# Fitting a nanobody to peptide-methionine (R)-S-oxide reductase

A tryptophan stands out in this site, set in a loop just beyond a cysteine and two glycines, with several arginines elsewhere on the same surface. The target is a eukaryotic peptide-methionine (R)-S-oxide reductase, and the binder is a nanobody. All structures and binding effects here are computed, not measured.

Target sequence: MASGGSSKQRSEEEWRAILSPEQFRILRQKGTELPGTGEYNKFKADGVYNCAGCGTPLYKSDTKFDSGCGWPAFFEGLPGAINRTPDPDGRRVEITCAACGGHLGHVFKGEGFKTPTDERHCVNSVSIKFTPAS

Starting nanobody: QVQLQESGGGLVQAGGSLRLSCAASGTTIRYDMMGWYRQAPGKQREWVAGISYDDRISYADFVKGRFTISRDNAKNTVFLQMNSLKPEDTAVYYCNRLEGGGPRGGDPWGKGTQVTVSS

Computed backbone of the complex, before any changes:
Amino acid sequence: MASGGSSKQRSEEEWRAILSPEQFRILRQKGTELPGTGEYNKFKADGVYNCAGCGTPLYKSDTKFDSGCGWPAFFEGLPGAINRTPDPDGRRVEITCAACGGHLGHVFKGEGFKTPTDERHCVNSVSIKFTPAS
Amino acid sequence: QVQLQESGGGLVQAGGSLRLSCAASGTTIRYDMMGWYRQAPGKQREWVAGISYDDRISYADFVKGRFTISRDNAKNTVFLQMNSLKPEDTAVYYCNRLEGGGPRGGDPWGKGTQVTVSS
């Protein structure tokens, strides 16, 4: 179930009209931003990270941690907000916004991080948009 | 199987230079995003520099201006030119293929190459 968000389905042409070229490349074409360049890579603030495409809440700030990987990392998504799909080669598990299917990045397990889940949702900054806590 | 072999490390005085190499075997890296990472004793591995398949480049804030990443697809090799080295650059340096928001899952890390900068 999608906690706190709404389902948003659009054609690829509609997405191209409302997303920036880089947002489209990443959210719709499964691109990856260059490491270290993302707005939220080192960002720290209380609030919620939403899907940049459809606005669905995806991650709370208290699940964000510094993984050292060059991208924003979260150890847990909001209930029902994140879909997981194994890549065709079976090596990685893609994570997408459950409401609109926008590509977020990949999730990795068992890397030994000192977090409640030992998962790393490694997320492109371009795929998310931060909303501060009031 | 994919193997990445780092070399070029050593002991150097502060202010000195080193050129690290990362030779890939078992795959071609022409279409991969590649990155350098480092890990000092007792610390978490951290990203240093990245280069995309179309040669867009990024650096961690602490190394901009001092290090240069490059690659030679004909040699299937990635390089890290390190200038103006500081004692805090002391670490084991690793390269890896990057895909989809991090080190490519399932690819082993190499043994790395030790860089030691004396003050």
């Amino acid at each position: 179930m999608a906690s706190g968000g709404s389902s948003k389905q659009r054609s690829e042409e509609e997405w191209r009209a409302i997303l920036s070229p880089e947002q489209f490349r990443i959210l719709r074409q499964k691109g990856t931003e260059l490491p270290g360049t993302g707005e939220y890579n080192k960002f720290k603030a209380d609030g919620v990270y939403n899907c940049a495409g459809c606005g669905t809440p995806l991650y709370k700030s208290d699940t964000k941690f510094d993984s050292g990987c060059g991208w924003p990392a979260f150890f847990e998504g909001l209930p029902g907000a994140i879909n997981r799909t194994p890549d065709p080669d079976g090596r990685r598990v893609e994570i997408t916004c459950a409401a609109c299917g926008g590509h977020l990045g990949h999730v990795f397990k068992g890397e030994g991080f000192k977090t409640p889940t030992d998962e790393r949702h490694c997320v492109n900054s371009v795929s998310i948009k931060f909303t501060p806590a009031s | 199987q994919v193997q990445l072999q780092e070399s070029g490390g050593g002991l150097v005085q502060a202010g000195g230079s080193l050129r690290l190499s990362c030779a890939a075997s078992g795959t071609t890296i022409r279409y991969d995003m590649m990155g350098w990472y480092r890990q000092a004793p007792g610390k978490q591995r951290e990203w240093v520099a990245g280069i995309s398949y179309d040669d867009r480049i990024s650096y961690a804030d602490f190394v901009k201006g001092r290090f240069t990443i490059s690659r030679d697809n004909a040699k299937n090799t990635v390089f890290l030119q390190m200038n103006s080295l500081k004692p805090e650059d002391t670490a084991v340096y690793y390269c890896n293929r990057l895909e989809g928001g991090g080190p490519r899952g399932g690819d082993p890390w190499g043994k790395g190459t030790q860089v030691t900068v004396s003050s």

Numbering runs sequentially along each chain, without an antibody scheme. At the outset, the nanobody's Met33 and Leu98 rest against that tryptophan, the target's Trp71, while CDR3 brings Arg97 and Arg104 close to the target's Arg91. Each step alters the parent sequence, meaning the best design so far, and is compared with it.

## Step 1: positions 52 and 104

Changing serine 52 to glycine in CDR2 and arginine 104 to glutamate in CDR3 gives a much higher predicted affinity. Position 52 only grazes the target's Leu34, before and after. Position 104 trades its proximity to the target's like-charged Arg91 for a salt bridge with Arg120 and a backbone hydrogen bond to Arg92, although it now lies near Glu111.

Charge reversal is a plausible explanation, but the substitutions come together and the pose shifts, so neither can take the credit alone. Both enter the parent sequence.

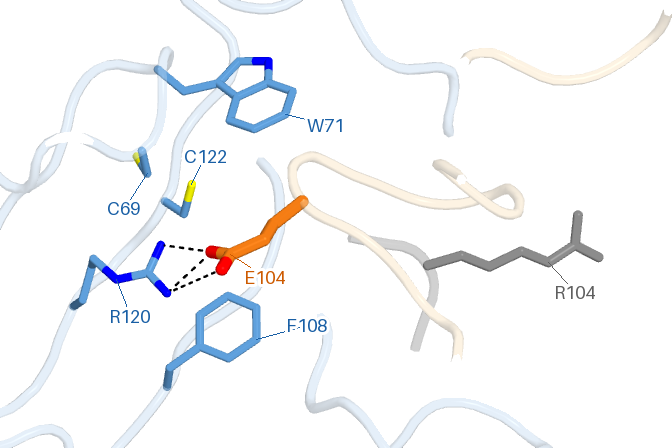
Arginine 104 to glutamate near the target's Trp71, Phe108 and Arg120, with the old side chain gray, the new one orange and target residues blue. Dashes in these pictures mark polar contacts in a single prediction; a bond that most other predictions lack is treated as absent in the text.

## Step 2: position 58

With serine 58 changed to lysine in CDR2, the nanobody is predicted to bind far worse. The serine sits against the target's Leu34 and hydrogen bonds to the backbone of Pro35. The variant has no reliable pose, but a long, charged side chain probably cannot reproduce that short-range fit.

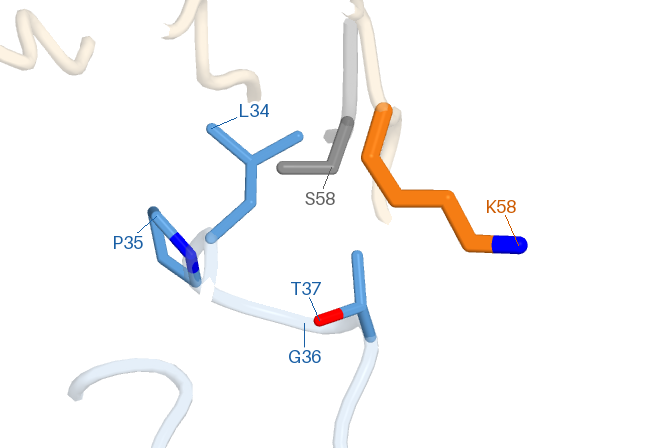
Serine 58 to lysine beside the target's Leu34, Pro35, Gly36 and Thr37.

## Step 3: positions 101 and 102

The calculation strongly disfavors glycine 101 to histidine combined with glycine 102 to threonine. These CDR3 glycines use their backbones to hydrogen bond with the target, Gly101 to Lys30, His103 and His106, and Gly102 to Thr32 and Arg92. Side chains may crowd so close an approach, though the variant cannot be placed with confidence.

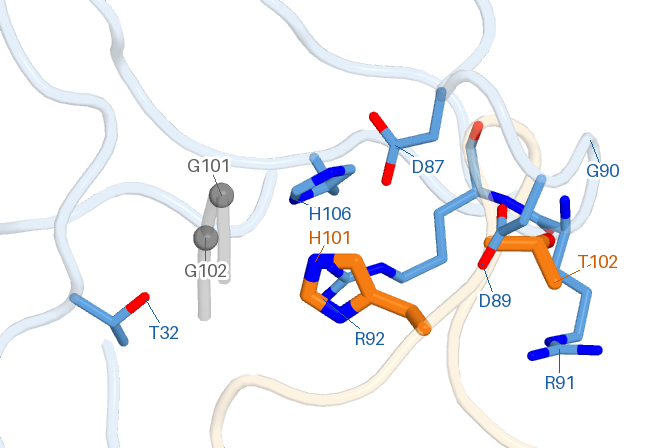
Glycine 101 to histidine and glycine 102 to threonine, with the target's Thr32, Arg92 and His106.

## Step 4: positions 33 and 103

Methionine 33 to tyrosine in CDR1, together with proline 103 to threonine in CDR3, lowers predicted affinity sharply. Met33 lies against the target's Glu33 and Leu34, while Pro103 nestles among its Trp71, Gly105, Cys122, Val123 and Asn124. No dependable pose emerges, and either the added bulk or the loss of proline's rigid ring could be responsible.

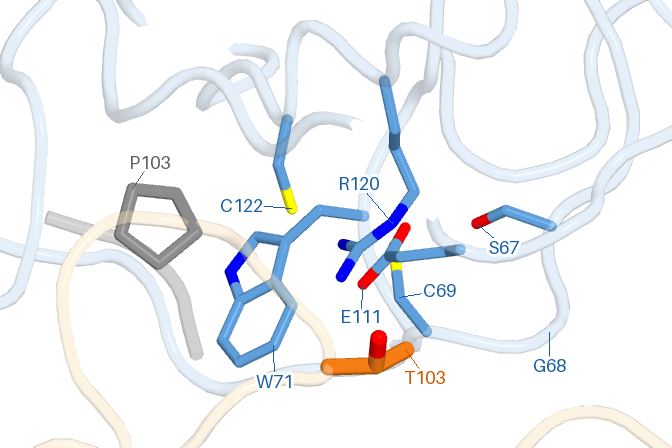
Proline 103 to threonine, with the target's Cys69, Trp71 and Cys122.

## Step 5: positions 98 and 108

A variant carrying leucine 98 to phenylalanine and proline 108 to leucine, both in CDR3, is predicted to bind worse. Phe98 keeps the contact with the target's Trp71 and adds Pro35. However, Leu108 gives up the proline's contact with the target's Arg91, and the binder's Arg56 leaves Leu34. These losses may outweigh the gain, but the two substitutions cannot be judged separately.

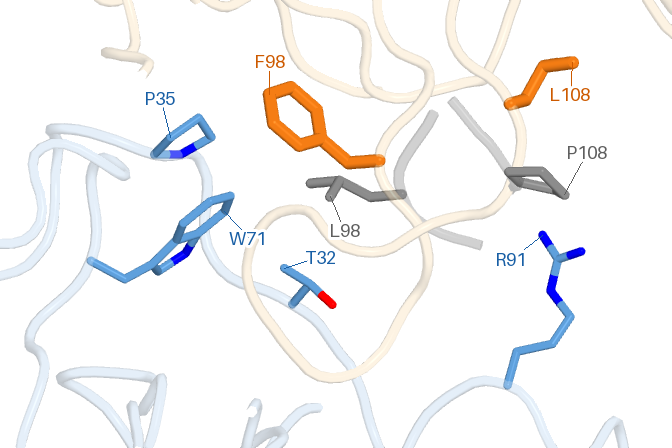
Leucine 98 to phenylalanine and proline 108 to leucine, with the target's Pro35, Trp71 and Arg91.

## Step 6: position 104

Glutamate 104 to tryptophan is disfavored by the calculation. The salt bridge to the target's Arg120 and the backbone bond to Arg92 disappear, and the indole finds no lasting partner. The binder's Gly100 gains a hydrogen bond to the target's Thr32, apparently too little compensation in this parent sequence.

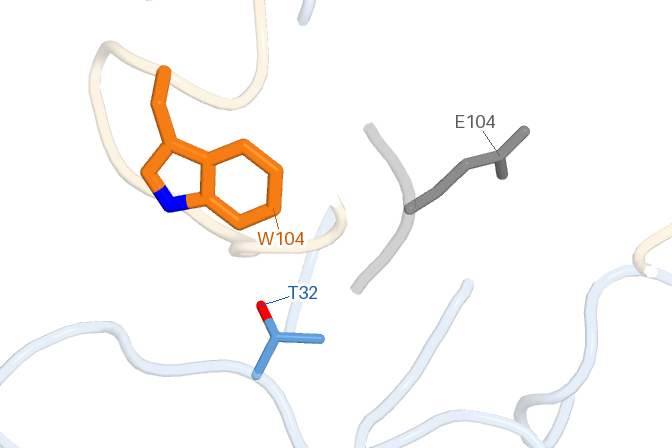
Glutamate 104 to tryptophan, shown with the target's Thr32.

## Step 7: position 100

Predicted affinity is lower when glycine 100 becomes threonine. This CDR3 residue exchanges a backbone hydrogen bond to the target's Arg92 for packing against Trp71, Gly105 and Cys122. The pose moves, and despite other new CDR3 contacts, the binder's Trp47 and Arg56 part from the target's Cys69 and Leu34, respectively. Accommodating the branched side chain seems to cost contacts elsewhere.

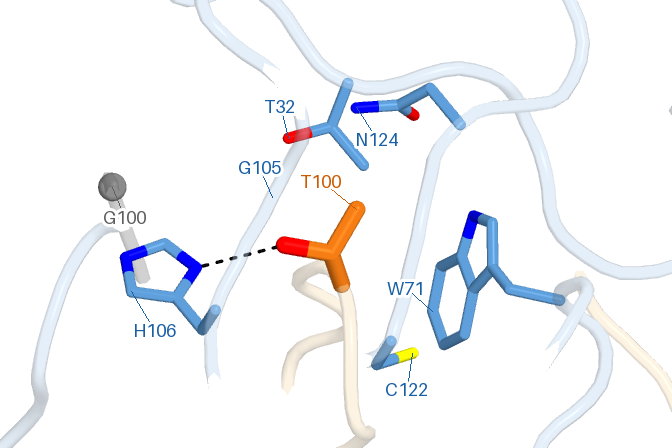
Glycine 100 to threonine among the target's Trp71, Gly105 and Cys122.

## Step 8: position 58

Serine 58 to tyrosine is predicted to bind much worse. As with lysine, no trustworthy pose is found. Tyrosine retains a hydroxyl, but probably holds it too far out to replace the serine's bond to the backbone of the target's Pro35.

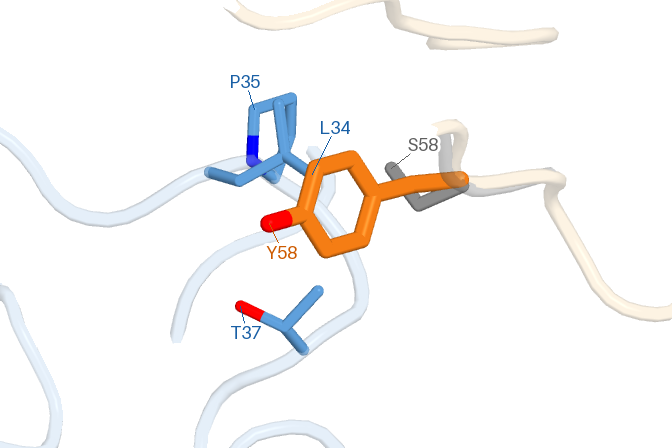
Serine 58 to tyrosine next to the target's Leu34, Pro35 and Thr37.

## Step 9: positions 57 and 98

Pairing isoleucine 57 to tyrosine in CDR2 with leucine 98 to glutamine in CDR3 is heavily disfavored by the calculation. Ile57 only brushes the target's Leu34, whereas Leu98 rests on Trp71. A polar amide may suit that ring less well, but with two substitutions and an uncertain pose, the cause remains open.

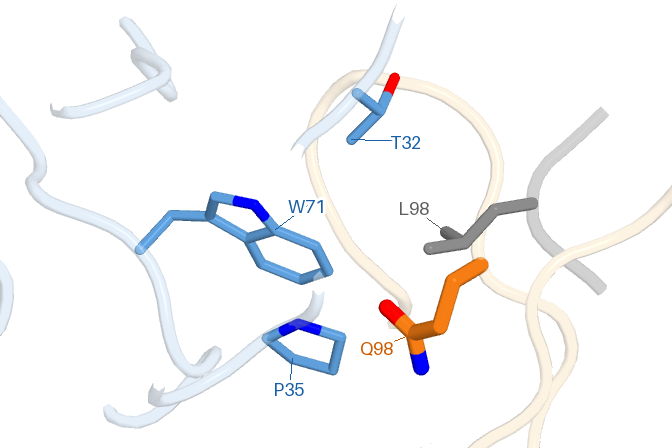
Leucine 98 to glutamine near the target's Thr32, Pro35 and Trp71.

## Step 10: position 99

With glutamate 99 changed to proline in CDR3, the nanobody is predicted to bind better. The glutamate hardly reaches the target's Arg92, whereas proline packs against Thr32, Trp71, Phe108 and Cys122. Its neighbors Leu98 and Gly100 gain backbone hydrogen bonds to the target's Arg92 and Arg120, respectively. The compact ring likely suits this largely nonpolar patch and may also steady the loop. Pro99 joins the parent sequence.

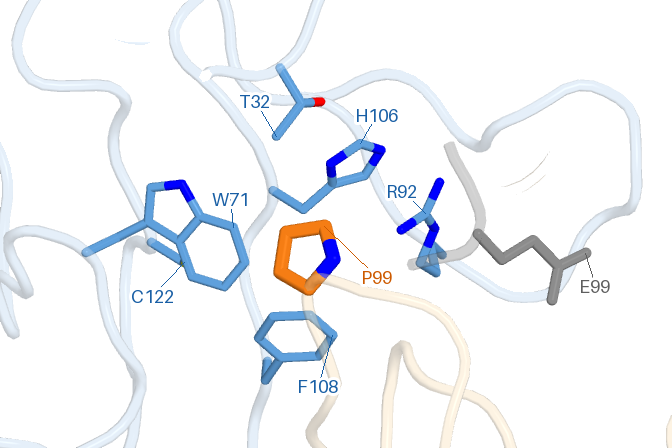
Glutamate 99 to proline among the target's Thr32, Trp71, Phe108 and Cys122.

## Step 11: position 97

The calculation favors arginine 97 to isoleucine, at the base of CDR3. Arg97 makes only glancing contact with the target's Arg91, while Ile97 takes over Leu98's backbone hydrogen bond to the target's Arg92. The binder's Pro99 adds contacts with the target's Arg92 and His106, and Met33 with Pro35. Removing a positive charge beside two arginines plausibly lets the loop settle. This substitution is carried forward.

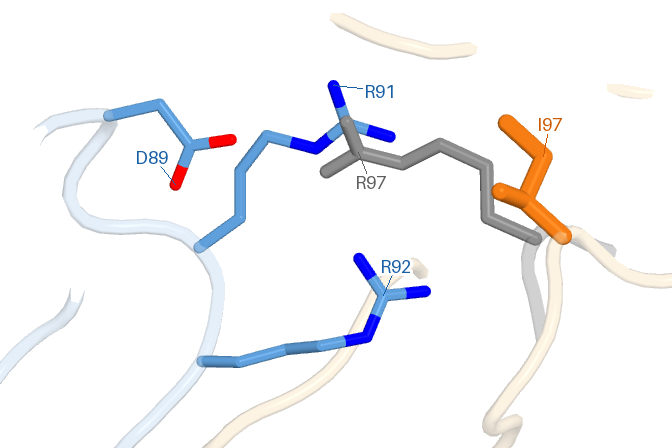
Arginine 97 to isoleucine, with the target's Asp89, Arg91 and Arg92.

## Step 12: position 107

Changing aspartate 107 to glycine in CDR3 lowers predicted affinity. The aspartate forms salt bridges with the target's Arg91 and Arg92, and glycine holds no stable contact. The binder's Pro99 also loses the target's Phe108, and Glu104 its backbone bond with Lys109, suggesting that the carboxylate helps anchor the whole loop.

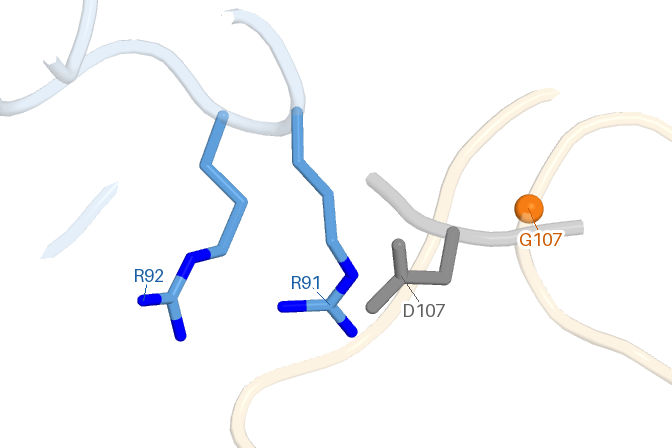
Aspartate 107 to glycine opposite the target's Arg91 and Arg92.

## Step 13: position 104

Glutamate 104 to tyrosine leaves predicted affinity essentially unchanged. By now Glu104 no longer pairs with the target's Arg120, instead lying against Lys109 and bonding to it backbone to backbone. Tyrosine does both, although the binder's Met33 loses the target's Pro35. The charge therefore seems dispensable in this arrangement, unlike the one in which tryptophan is tested. The parent sequence keeps glutamate.

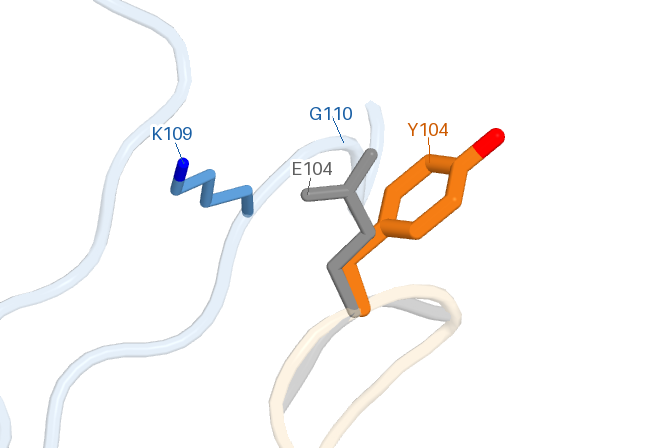
Glutamate 104 to tyrosine alongside the target's Lys109 and Gly110.

## Step 14: position 102

Glycine 102 to serine is predicted to bind worse. Both residues make a backbone hydrogen bond to the target's Glu111, so the local contact does not explain the result. Elsewhere the binder's Pro99 loses the target's Arg92 and Phe108, and Trp47 loses Cys69, perhaps because even a small side chain alters the CDR3 turn.

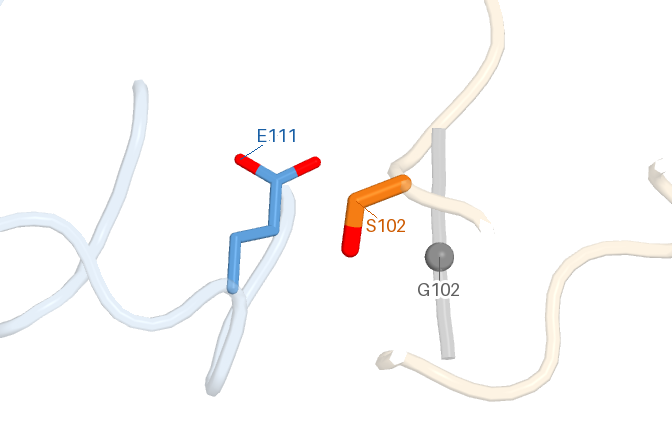
Glycine 102 to serine near the target's Glu111.

## Step 15: positions 56 and 58

Predicted affinity is far lower with arginine 56 to glutamine and serine 58 to alanine in CDR2. Gln56 removes a like-charge approach to the target's Arg25 and rests on Leu34. Ala58, however, loses the hydrogen bond to the target's Pro35, and the framework's Tyr37 lets go of the target's Cys69. The missing hydroxyl fits the other results at position 58, though this pair does not isolate it.

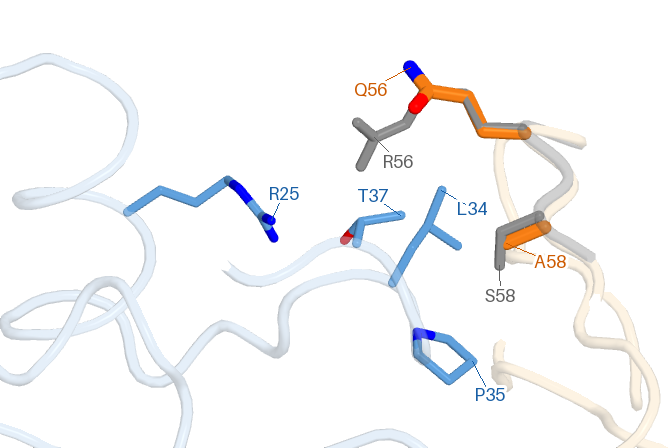
Arginine 56 to glutamine and serine 58 to alanine, with the target's Arg25, Leu34 and Pro35.

## Step 16: positions 103 and 105

The calculation strongly disfavors proline 103 to isoleucine together with glycine 105 to tyrosine in CDR3. Ile103 abandons the proline's contacts with the target's Gly110 and Glu111. Tyr105 packs against the target's Arg92 and Val93, which glycine only skims, but the binder's Glu104 and Gly106 lose their backbone bonds to the target's Lys109 and Arg91. Either substitution could be distorting the loop.

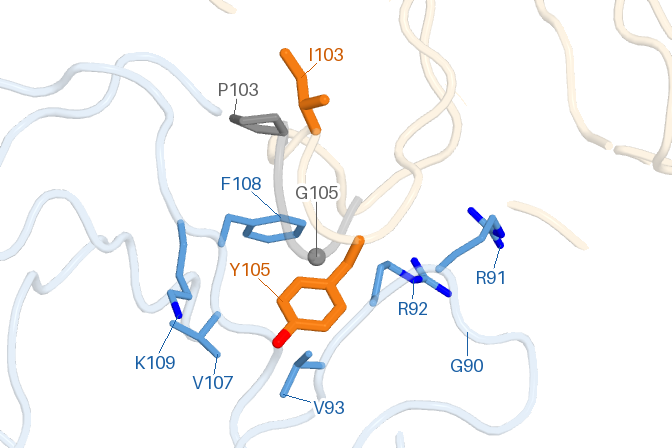
Proline 103 to isoleucine and glycine 105 to tyrosine, with the target's Arg91, Arg92, Val93 and Lys109.

## What this target wants

The best design comes from step 11 and carries Gly52, Ile97, Pro99 and Glu104. It has a confidently modelled interface and is predicted to bind far better than the starting nanobody.

Final nanobody: QVQLQESGGGLVQAGGSLRLSCAASGTTIRYDMMGWYRQAPGKQREWVAGIGYDDRISYADFVKGRFTISRDNAKNTVFLQMNSLKPEDTAVYYCNILPGGGPEGGDPWGKGTQVTVSS

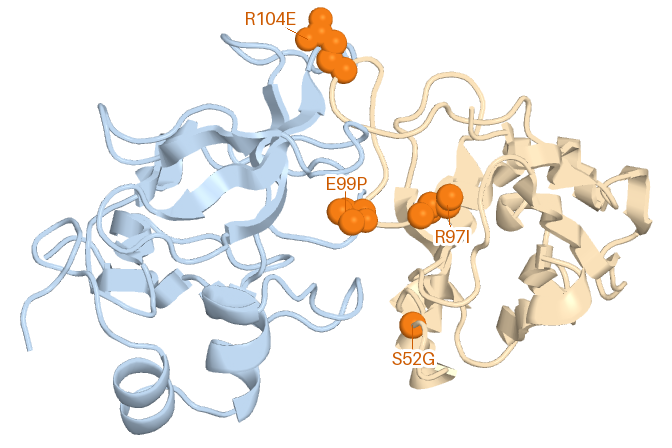
The final complex, with the target pale blue, the binder pale orange and side chains that differ from the start as orange spheres.

The predictions favor compact, nonpolar side chains around the target's Trp71, supplied by the binder's Leu98 and Pro99, with the proline also reaching the target's His106 and Phe108. Opposite the target's Arg91 and Arg92, they favor aspartate at binder position 107 and uncharged isoleucine at 97. Position 104 ultimately accepts glutamate or tyrosine.

Outside CDR3, the predictions favor keeping Ser58, whose small side chain bonds to the backbone of the target's Pro35. Met33 covers the target's Leu34 and Pro35, while the framework's Tyr37, Gln44 and Trp47 hold the target loop from Asp66 to Gly70. Those three framework residues are never varied, so their preferences are untested.

The calculations argue against positive charge facing the target's Arg91 and Arg92, replacing Ser58, and adding side chains at Gly100 or Gly102. Changes to Gly101, Pro103 and Gly105 are also disfavored, though only tested in pairs. Extra packing at one position appears to help only when the rest of the interface stays in place.